# Nanobody design against a muconolactone isomerase domain-containing protein

The target is a bacterial muconolactone isomerase domain-containing protein.

Target sequence: MLVMGIFKLRKPAGMSDKEFYTVWQKESEAAMEAVRQGAIKAVWKAAGNPWVIAVIDVGSGDDIDHALQGLPIWRMGYQQMVESIEWIPLRPYENWAEDLKRLAAEAA

Starting nanobody, numbered sequentially along the chain: EVQLQASGGGFVQPGGSLRLSCAASGSISSLPFVGWFRQAPGKEREFVSAISTGRSGGSYYADSVKGRFTISRDNSKNTVYLQMNSLRAEDTATYYCAPYQIFKLPSEYDYWGQGTQVTVSS

A model of the two together, with the target as the first chain:
């Protein structure tokens, strides 16, 4: 199933810009590898905000937690850089379009 | 500790097929994922495919093998399979299976075990 993750990062008090961006750089390398491996379908840096938006393909919620454990932020112990993560399960829009044919017909 | 052993390699002509096996020494479901990697002489190891061993699991493929390779698992036999179809000369490599972790670079894996050689040549 496809899940959109919105990762909101924040530099913790006492952390330098250099350390913050160095860790994020390692995170970006892992993300780009995950794109090459097909685990990430798409990824963006939110313009003007320290957020990363990724659509990942997982089998279950178990896979989400296992994927998080693989992130450099988690493996290196920098979880405090993550202010929040919002997870939004997604459906292919064409599947919804098929449902709409039935729903429109039944609503009469 | 679950150990993984790759087998099933061989010599095949272009366009041919092979099925690789990755046998686990214990319960394969104790690993969240199992992955296949390959290394050709003089090249870095690269990701091929991975599969979740859970009840509802995803599978992942490198772009270079999509549509030609299929990964599957049989948890009752503690085995993961890689069905390789439409083989090309560039698929020639030693193939390895390993405990896979999403976001981990191929260069970050510590142990690979013995691989199985796949040679595609006319």
């Amino acid at each position: 199933m496809l899940v959109m993750g919105i990762f909101k990062l924040r530099k913790p008090a006492g952390m330098s810009d250099k350390e913050f961006y160095t860790v994020w750089q390692k995170e970006s390398e892992a993300a780009m590898e995950a794109v090459r491996q097909g685990a990430i379908k798409a990824v963006w840096k939110a313009a003007g905000n320290p957020w990363v938006i990724a659509v990942i393909d997982v089998g279950s919620g178990d896979d989400i937690d296992h994927a998080l454990q693989g992130l450099p932020i988690w493996r290196m112990g920098y979880q405090q850089m993550v202010e929040s993560i919002e997870w939004i399960p997604l459906r292919p829009y064409e599947n919804w379009a098929e449902d709409l044919k039935r729903l429109a017909a039944e609503a009469a | 500790e679950v150990q993984l052993q790759a087998s099933g390699g061989g010599f095949v002509q272009p366009g041919g097929s092979l099925r690789l096996s990755c046998a686990a020494s214990g319960s394969i479901s104790s690993l969240p994922f199992v992955g296949w990697f390959r290394q050709a002489p003089g090249k870095e190891r690269e990701f091929v495919s991975a599969i979740s061993t859970g009840r509802s699991g995803g599978s992942y493929y490198a772009d270079s093998v999509k549509g030609r390779f299929t990964i599957s698992r049989d948890n009752s036999k503690n085995t993961v399979y890689l069905q390789m179809n439409s083989l090309r000369a560039e698929d020639t490599a030693t193939y390895y299976c390993a405990p896979y972790q999403i976001f981990k670079l191929p260069s970050e894996y510590d142990y690979w075990g013995q691989g199985t050689q796949v040679t595609v040549s006319s």

All structures and binding effects described here are inferred by computation rather than observed in experiments.

## CDR3 beside target Glu33

The first variant changes binder Pro106 to Val, at a CDR3 position that rests against Glu33 on a target helix. Its predicted binding parallels that of the template, the best design so far, which remains the starting sequence. Valine only grazes target Glu33 and Gln37, suggesting that neither proline's ring nor its close contact is essential.

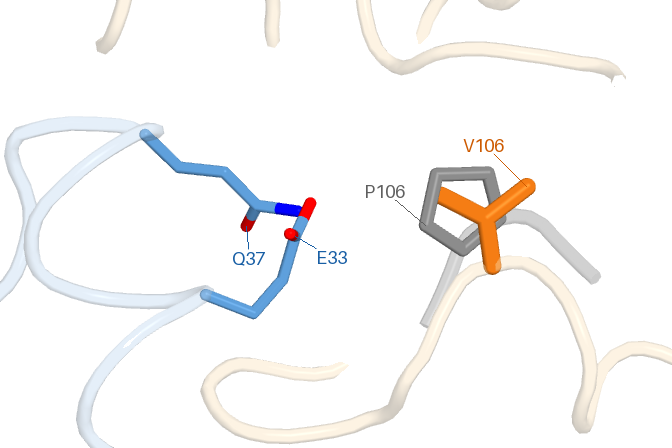
Pro106 to Val near target Glu33 and Gln37, with the old side chain in gray, the new one in orange and target residues in blue. Here and below, any dashes link polar atoms that lie close in one sampled model; the text follows the consensus of the predictions, so the two can differ.

Next door, binder Leu105 also lies against target Glu33. With Leu105 to Lys, predicted binding deteriorates sharply, and the substitution is dropped. The variant cannot be placed reliably on the target, so the cause is unclear, but a positive charge near this glutamate appears insufficient to replace leucine.

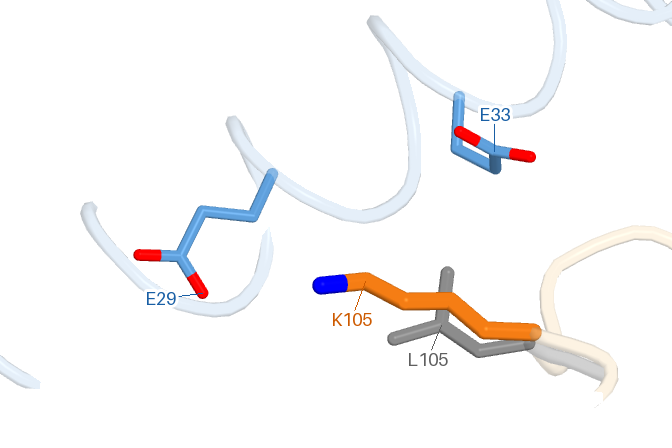
Leu105 to Lys, with target Glu33 and Glu29.

Binder Pro106 to Tyr puts a large aromatic ring where proline meets target Glu33. Under this substitution, predicted affinity goes down steeply, and proline stays. No dependable bound arrangement emerges. One possibility is that a site with room for proline or valine cannot accommodate the ring.

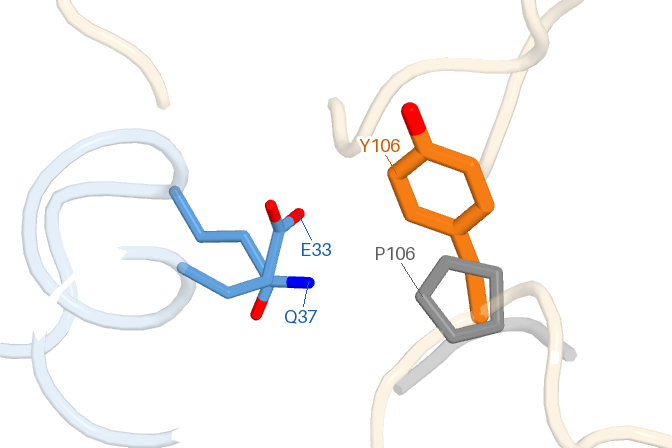
Pro106 to Tyr, with target Glu33 and Gln37.

Binder Pro106 to Glu brings an acid to the same contact with target Glu33. There is reason to expect that it makes binding weaker, so it is not kept. The new carboxylate sits close to that of Glu33, and repulsion between them is the likely cost.

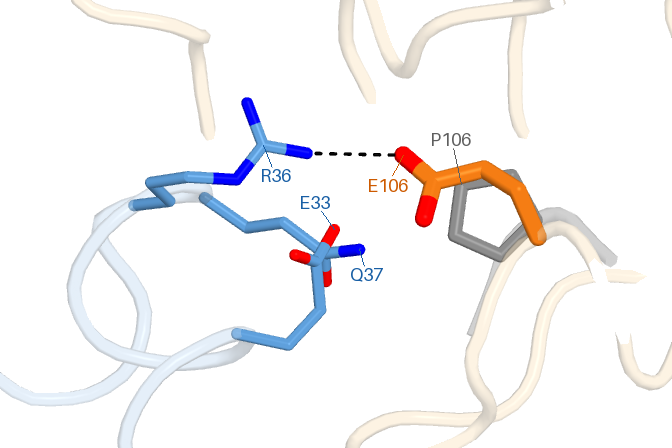
Pro106 to Glu, with target Glu33, Arg36 and Gln37.

Binder Leu105 to Val shortens the side chain lying against target Glu33. The complex is predicted to hold together far less tightly than the template's, and leucine is retained. The binding geometry is uncertain, though valine may lack the reach to cover the glutamate's nonpolar stem. Hydrophobicity alone does not seem to suffice.

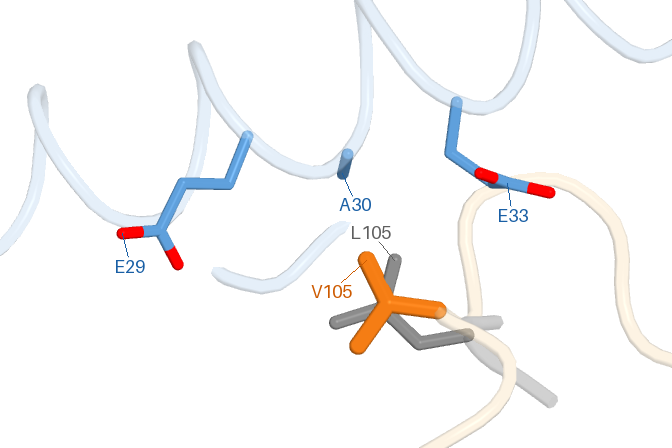
Leu105 to Val, with target Glu29, Ala30 and Glu33.

## The loops around target Asp63 and Ala67

In CDR1, binder Phe33 to Gly removes a ring that leans on target Asp63. This sequence is predicted to bind more loosely and is set aside. Its position on the target is poorly defined. Losing the ring could sacrifice contact area, support for the nanobody's own loops, or both.

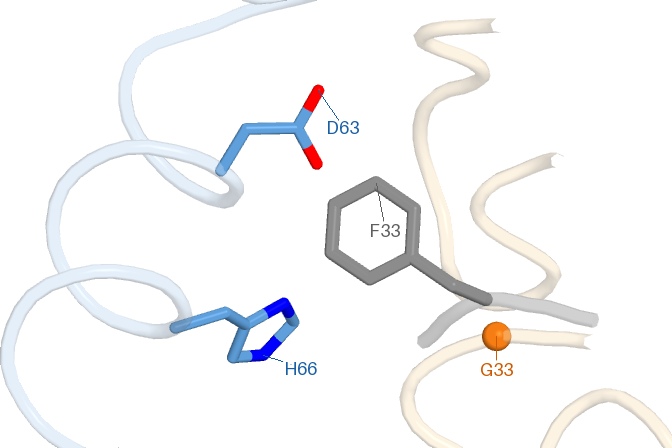
Phe33 to Gly, with target Asp63 and His66.

In CDR2, binder Gly57 to Ile adds a branched side chain at a position that only brushes target Gly59 and Asp63. The variant is predicted to outperform the template and replaces it. Isoleucine itself just skims target Gly59, while binder framework residue Tyr60 gains contact with target Gly38. Direct contact explains little here; restricting a flexible loop may help its neighbors settle.

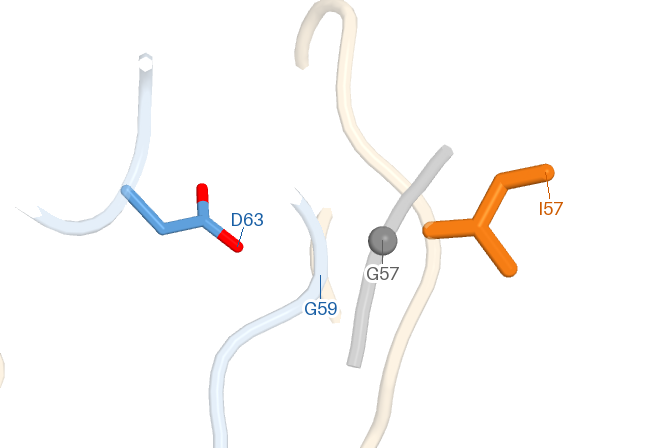
Gly57 to Ile, with target Gly59 and Asp63.

The next variant combines binder Ser52 to Asn in CDR2 with Phe103 to Gly in CDR3. Ser52 has no lasting target contact, whereas Phe103 sits against a hydrophobic patch formed by target Ala34, Ile40, Ala67 and Leu71. Predicted binding improves, and both substitutions enter the template.

Asn52 hydrogen-bonds to target Asp63, and the backbone of Gly103 to target Gln37. Binder Ser56 trades its hydrogen bond with Asp63 for contact with target Gly59, including a bond to its backbone. Binder Gln101 and Ile102 stop resting on target His66, and Ile102 picks up target Ala39. The loops seem to reseat around new polar contacts, though this variant alone cannot assign credit to either substitution.

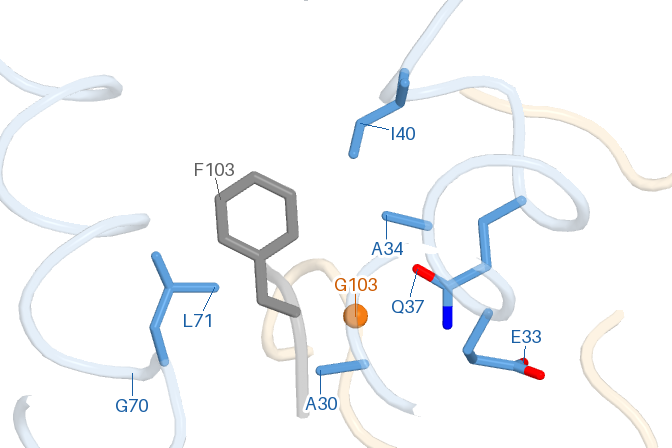
Phe103 to Gly, with target Ala30, Glu33, Ala34, Gln37, Ile40, Gly70 and Leu71.

Binder Gly58 to His fills a CDR2 position that has no persistent target contact. Under this substitution, predicted affinity goes up, and His58 joins the template. Histidine lies along target Asp57, Val58 and Gly59, at the end of a strand, and hydrogen-bonds to Asp57. Binder Asn52 also settles against target Asp63, and binder Ile102 against target Ala67. The added surface contact plausibly outweighs the hydrogen bonds lost from binder Ser56 to target Gly59 and from binder Gln101 to target His66.

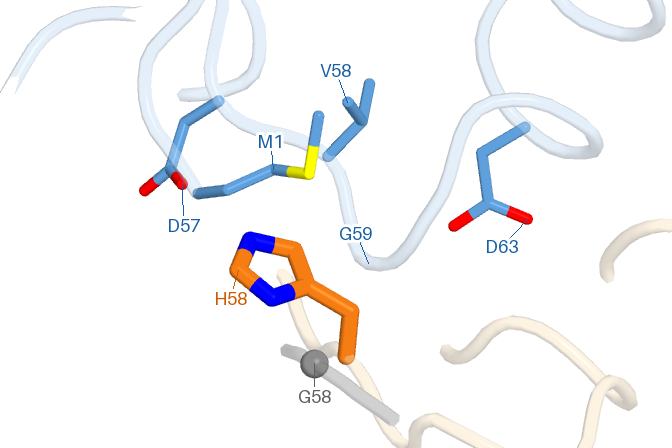
Gly58 to His, with target Met1, Asp57, Val58, Gly59 and Asp63.

## CDR3 between target Gln37 and Gly70

Binder Gly103 to Trp places the largest side chain where the backbone hydrogen-bonds to target Gln37. There is reason to expect far weaker binding, and glycine stays. Tryptophan covers target Ala30, Ala34, Ile40, Ala67, Gly70 and Leu71 and hydrogen-bonds to the Ala67 backbone. However, the backbones of binder positions 103 and 104 both lose their bonds to Gln37. Filling the hydrophobic patch apparently costs a more valuable loop arrangement.

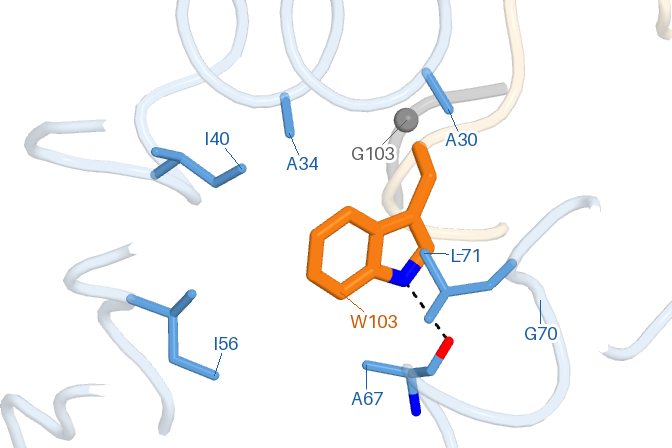
Gly103 to Trp, with target Ala30, Ala34, Ile40, Ile56, Ala67, Gly70 and Leu71.

Binder Gln101 to Ser trims a residue that makes only glancing contact with target Gln37, Gly70 and Arg75. The complex is predicted to be about as tight as the template's, which is left unchanged. Serine keeps just a faint touch on Gln37, so the longer side chain probably contributes little at this stage.

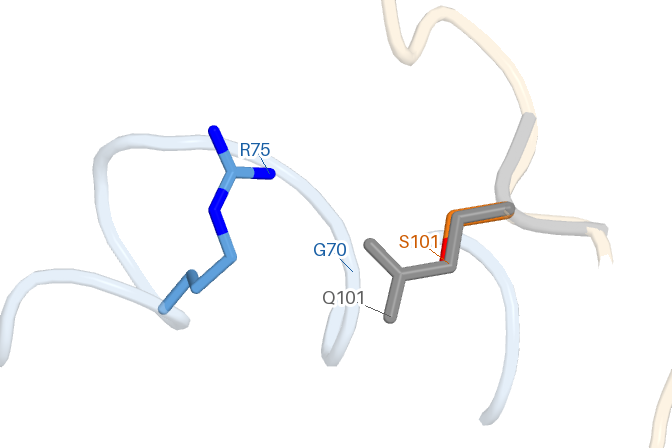
Gln101 to Ser, with target Gly70 and Arg75.

## The target strand at Asp57 and nearby alanines

Binder His58 to Phe is paired with Ile102 to Leu. His58 hydrogen-bonds to target Asp57 and covers Asp57 through Gly59, while Ile102 contacts target Ala39 and Ala67. This sequence is predicted to bind more loosely, and neither substitution is kept. Phenylalanine covers the same stretch without the hydrogen bond, leucine additionally reaches target Ala34, and binder Tyr60 loses contact with target Gly38. Either altered shape could disturb the fit, and their effects cannot be separated.

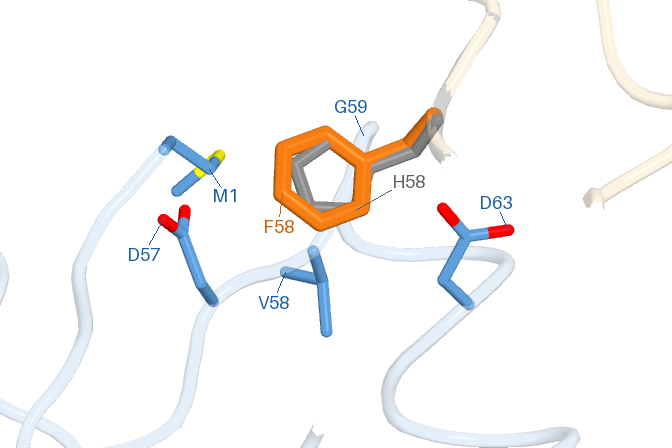
His58 to Phe, with target Met1, Asp57, Val58, Gly59 and Asp63.

Binder His58 to Ile changes that same contact with target Asp57 through Gly59, this time alone. Predicted binding parallels the template's, and histidine is retained. Isoleucine preserves the surface contact but has no hydrogen bond to Asp57, while a backbone-to-backbone bond appears between binder Tyr61 and target Gln37. Histidine's bond therefore seems replaceable, and covering this stretch may matter more.

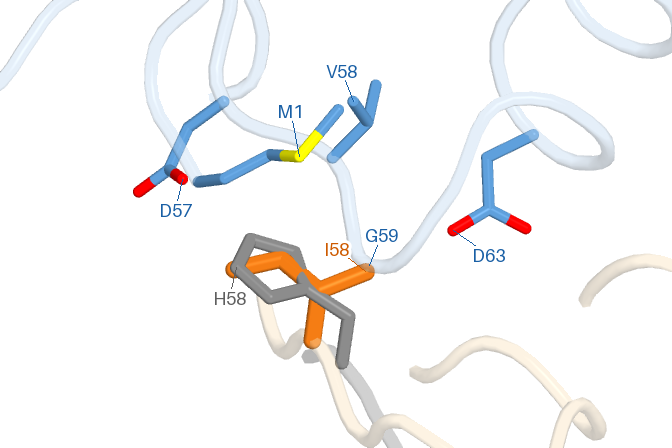
His58 to Ile, with target Met1, Asp57, Val58, Gly59 and Asp63.

## CDR3 along the target helix from Glu29 to Gln37

Binder Tyr100 both rests on target Gln37 and hydrogen-bonds to it. With Tyr100 to His, predicted binding is essentially unchanged, and the template keeps tyrosine. Histidine maintains the hydrogen bond with less surface contact, and binder Gln101 now meets target Gly70. A smaller polar ring appears adequate.

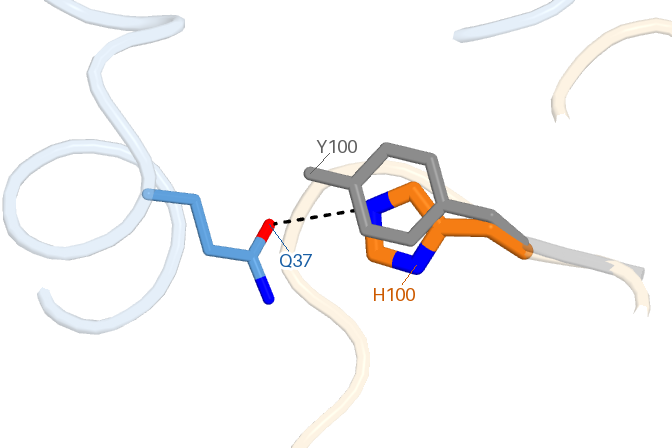
Tyr100 to His, with target Gln37.

Binder Gly103 to Phe restores the starting residue where glycine's backbone bonds to target Gln37. Under this reversion, predicted affinity goes down, so it is not adopted. The ring contacts target Ala30, Ala34, Ile40, Ala67 and Leu71, and binder Pro106 regains target Glu33, but binder positions 103 and 104 lose their backbone bonds to Gln37. This isolates a preference for glycine over phenylalanine in the current template, probably because glycine permits those bonds.

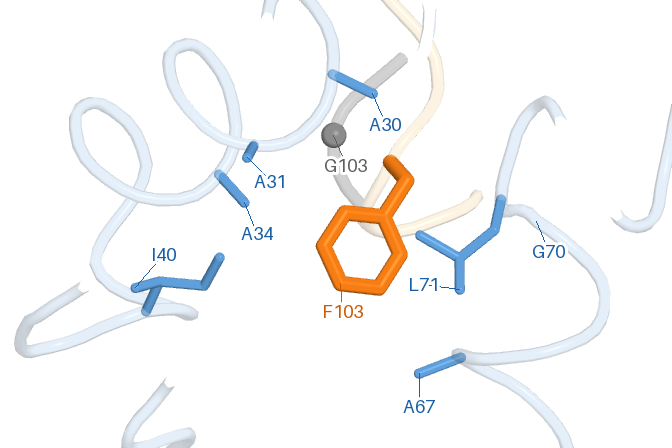
Gly103 to Phe, with target Ala30, Ala31, Ala34, Ile40, Ala67, Gly70 and Leu71.

Binder Tyr100 to Arg exchanges the ring that touches and hydrogen-bonds to target Gln37 for a long, charged side chain. There is reason to expect much weaker binding, and tyrosine stays. Arginine makes both kinds of contact itself, yet the backbones of binder Gly103 and Lys104 let go of Gln37. The damage is likely indirect, through a shift in the loop or in the glutamine it holds.

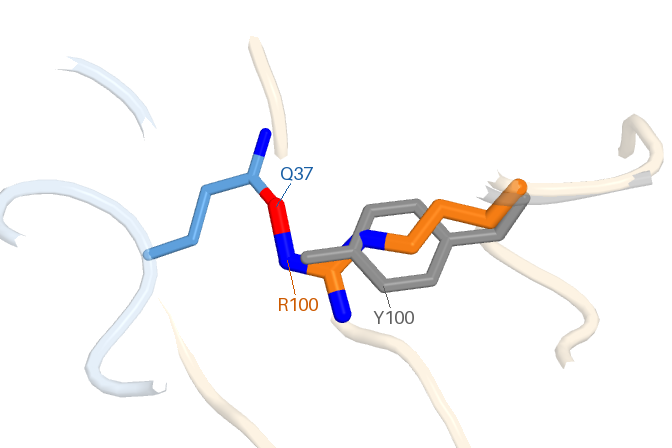
Tyr100 to Arg, with target Gln37.

Binder Leu105 to Arg puts a guanidinium group at the position lying against target Glu33. The complex is predicted to be about as tight as the template's, and leucine is kept. Arginine preserves the Glu33 contact and forms a salt bridge with target Glu29, while binder Gln101 gains contact with target Gly70. The salt bridge brings no clear net gain, perhaps because it is exposed to water. Why lysine fares so much worse in the starting background is unresolved.

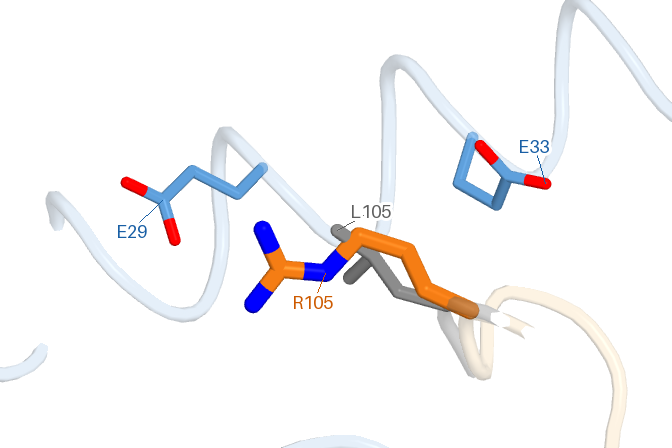
Leu105 to Arg, with target Glu29 and Glu33.

Binder Gly103 to Ser adds only a small polar side chain at the backbone contact with target Gln37. This sequence is predicted to bind far more loosely and is discarded. Serine touches target Ala30, and its backbone does not bond to Gln37. Since small and large replacements both lose that bond, the loop may need a backbone conformation that glycine adopts most easily.

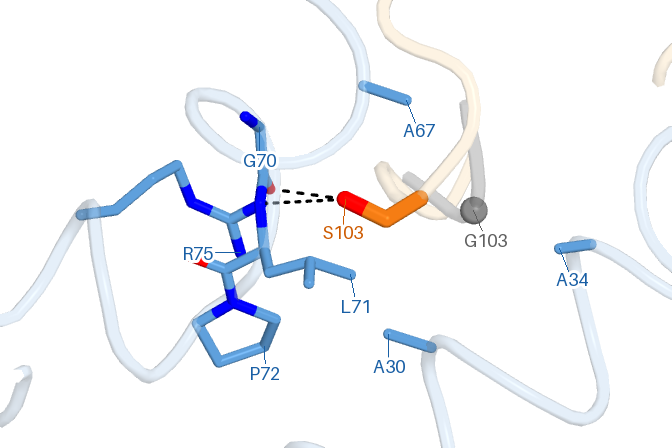
Gly103 to Ser, with target Ala30, Ala34, Ala67, Gly70, Leu71, Pro72 and Arg75.

## The interface as a whole

The best design carries Ser52 to Asn, Gly57 to Ile, Gly58 to His and Phe103 to Gly. It is predicted to bind far better than the starting nanobody, with a confidently modelled interface.

Final sequence: EVQLQASGGGFVQPGGSLRLSCAASGSISSLPFVGWFRQAPGKEREFVSAINTGRSIHSYYADSVKGRFTISRDNSKNTVYLQMNSLRAEDTATYYCAPYQIGKLPSEYDYWGQGTQVTVSS

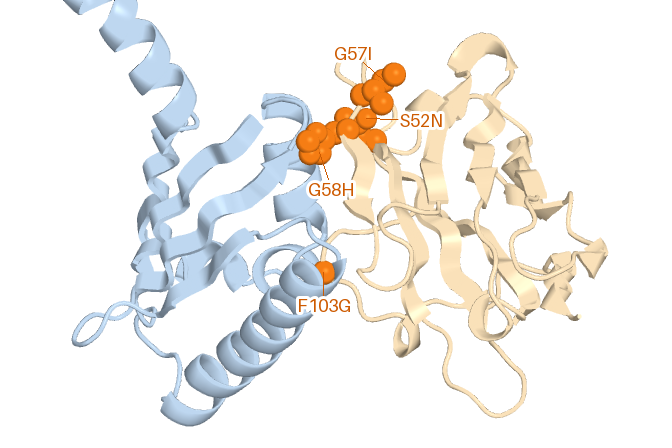
The final complex, with the target in pale blue, the binder in pale orange and side chains that differ from the start as orange spheres.

The predictions favor a binder organized around target Gln37, with hydrogen bonds from the backbones of Gly103 and Lys104, a polar ring such as tyrosine or histidine at 100, and framework Phe47 alongside. At binder position 103, glycine is preferred even over aromatics that fill the hydrophobic patch.

Around the target strand, they favor histidine or isoleucine at binder position 58 to cover target Asp57 through Gly59, isoleucine over glycine at 57, and framework Tyr60 bonded to the target Asp57 backbone. Binder Phe33 and Asn52 meet target Asp63, although Asn52 is never tested alone. Binder Ile102 bridges target Ala39 and Ala67, and binder Pro32 rests on target His66.

Beside target Glu33, the predictions favor leucine or arginine at binder position 105 and a compact, uncharged residue at 106, while 101 tolerates serine. They argue against lysine or valine at 105, tyrosine or glutamate at 106, glycine at 33, arginine at 100, and any added contact that comes at the expense of the CDR3 backbone's hold on target Gln37.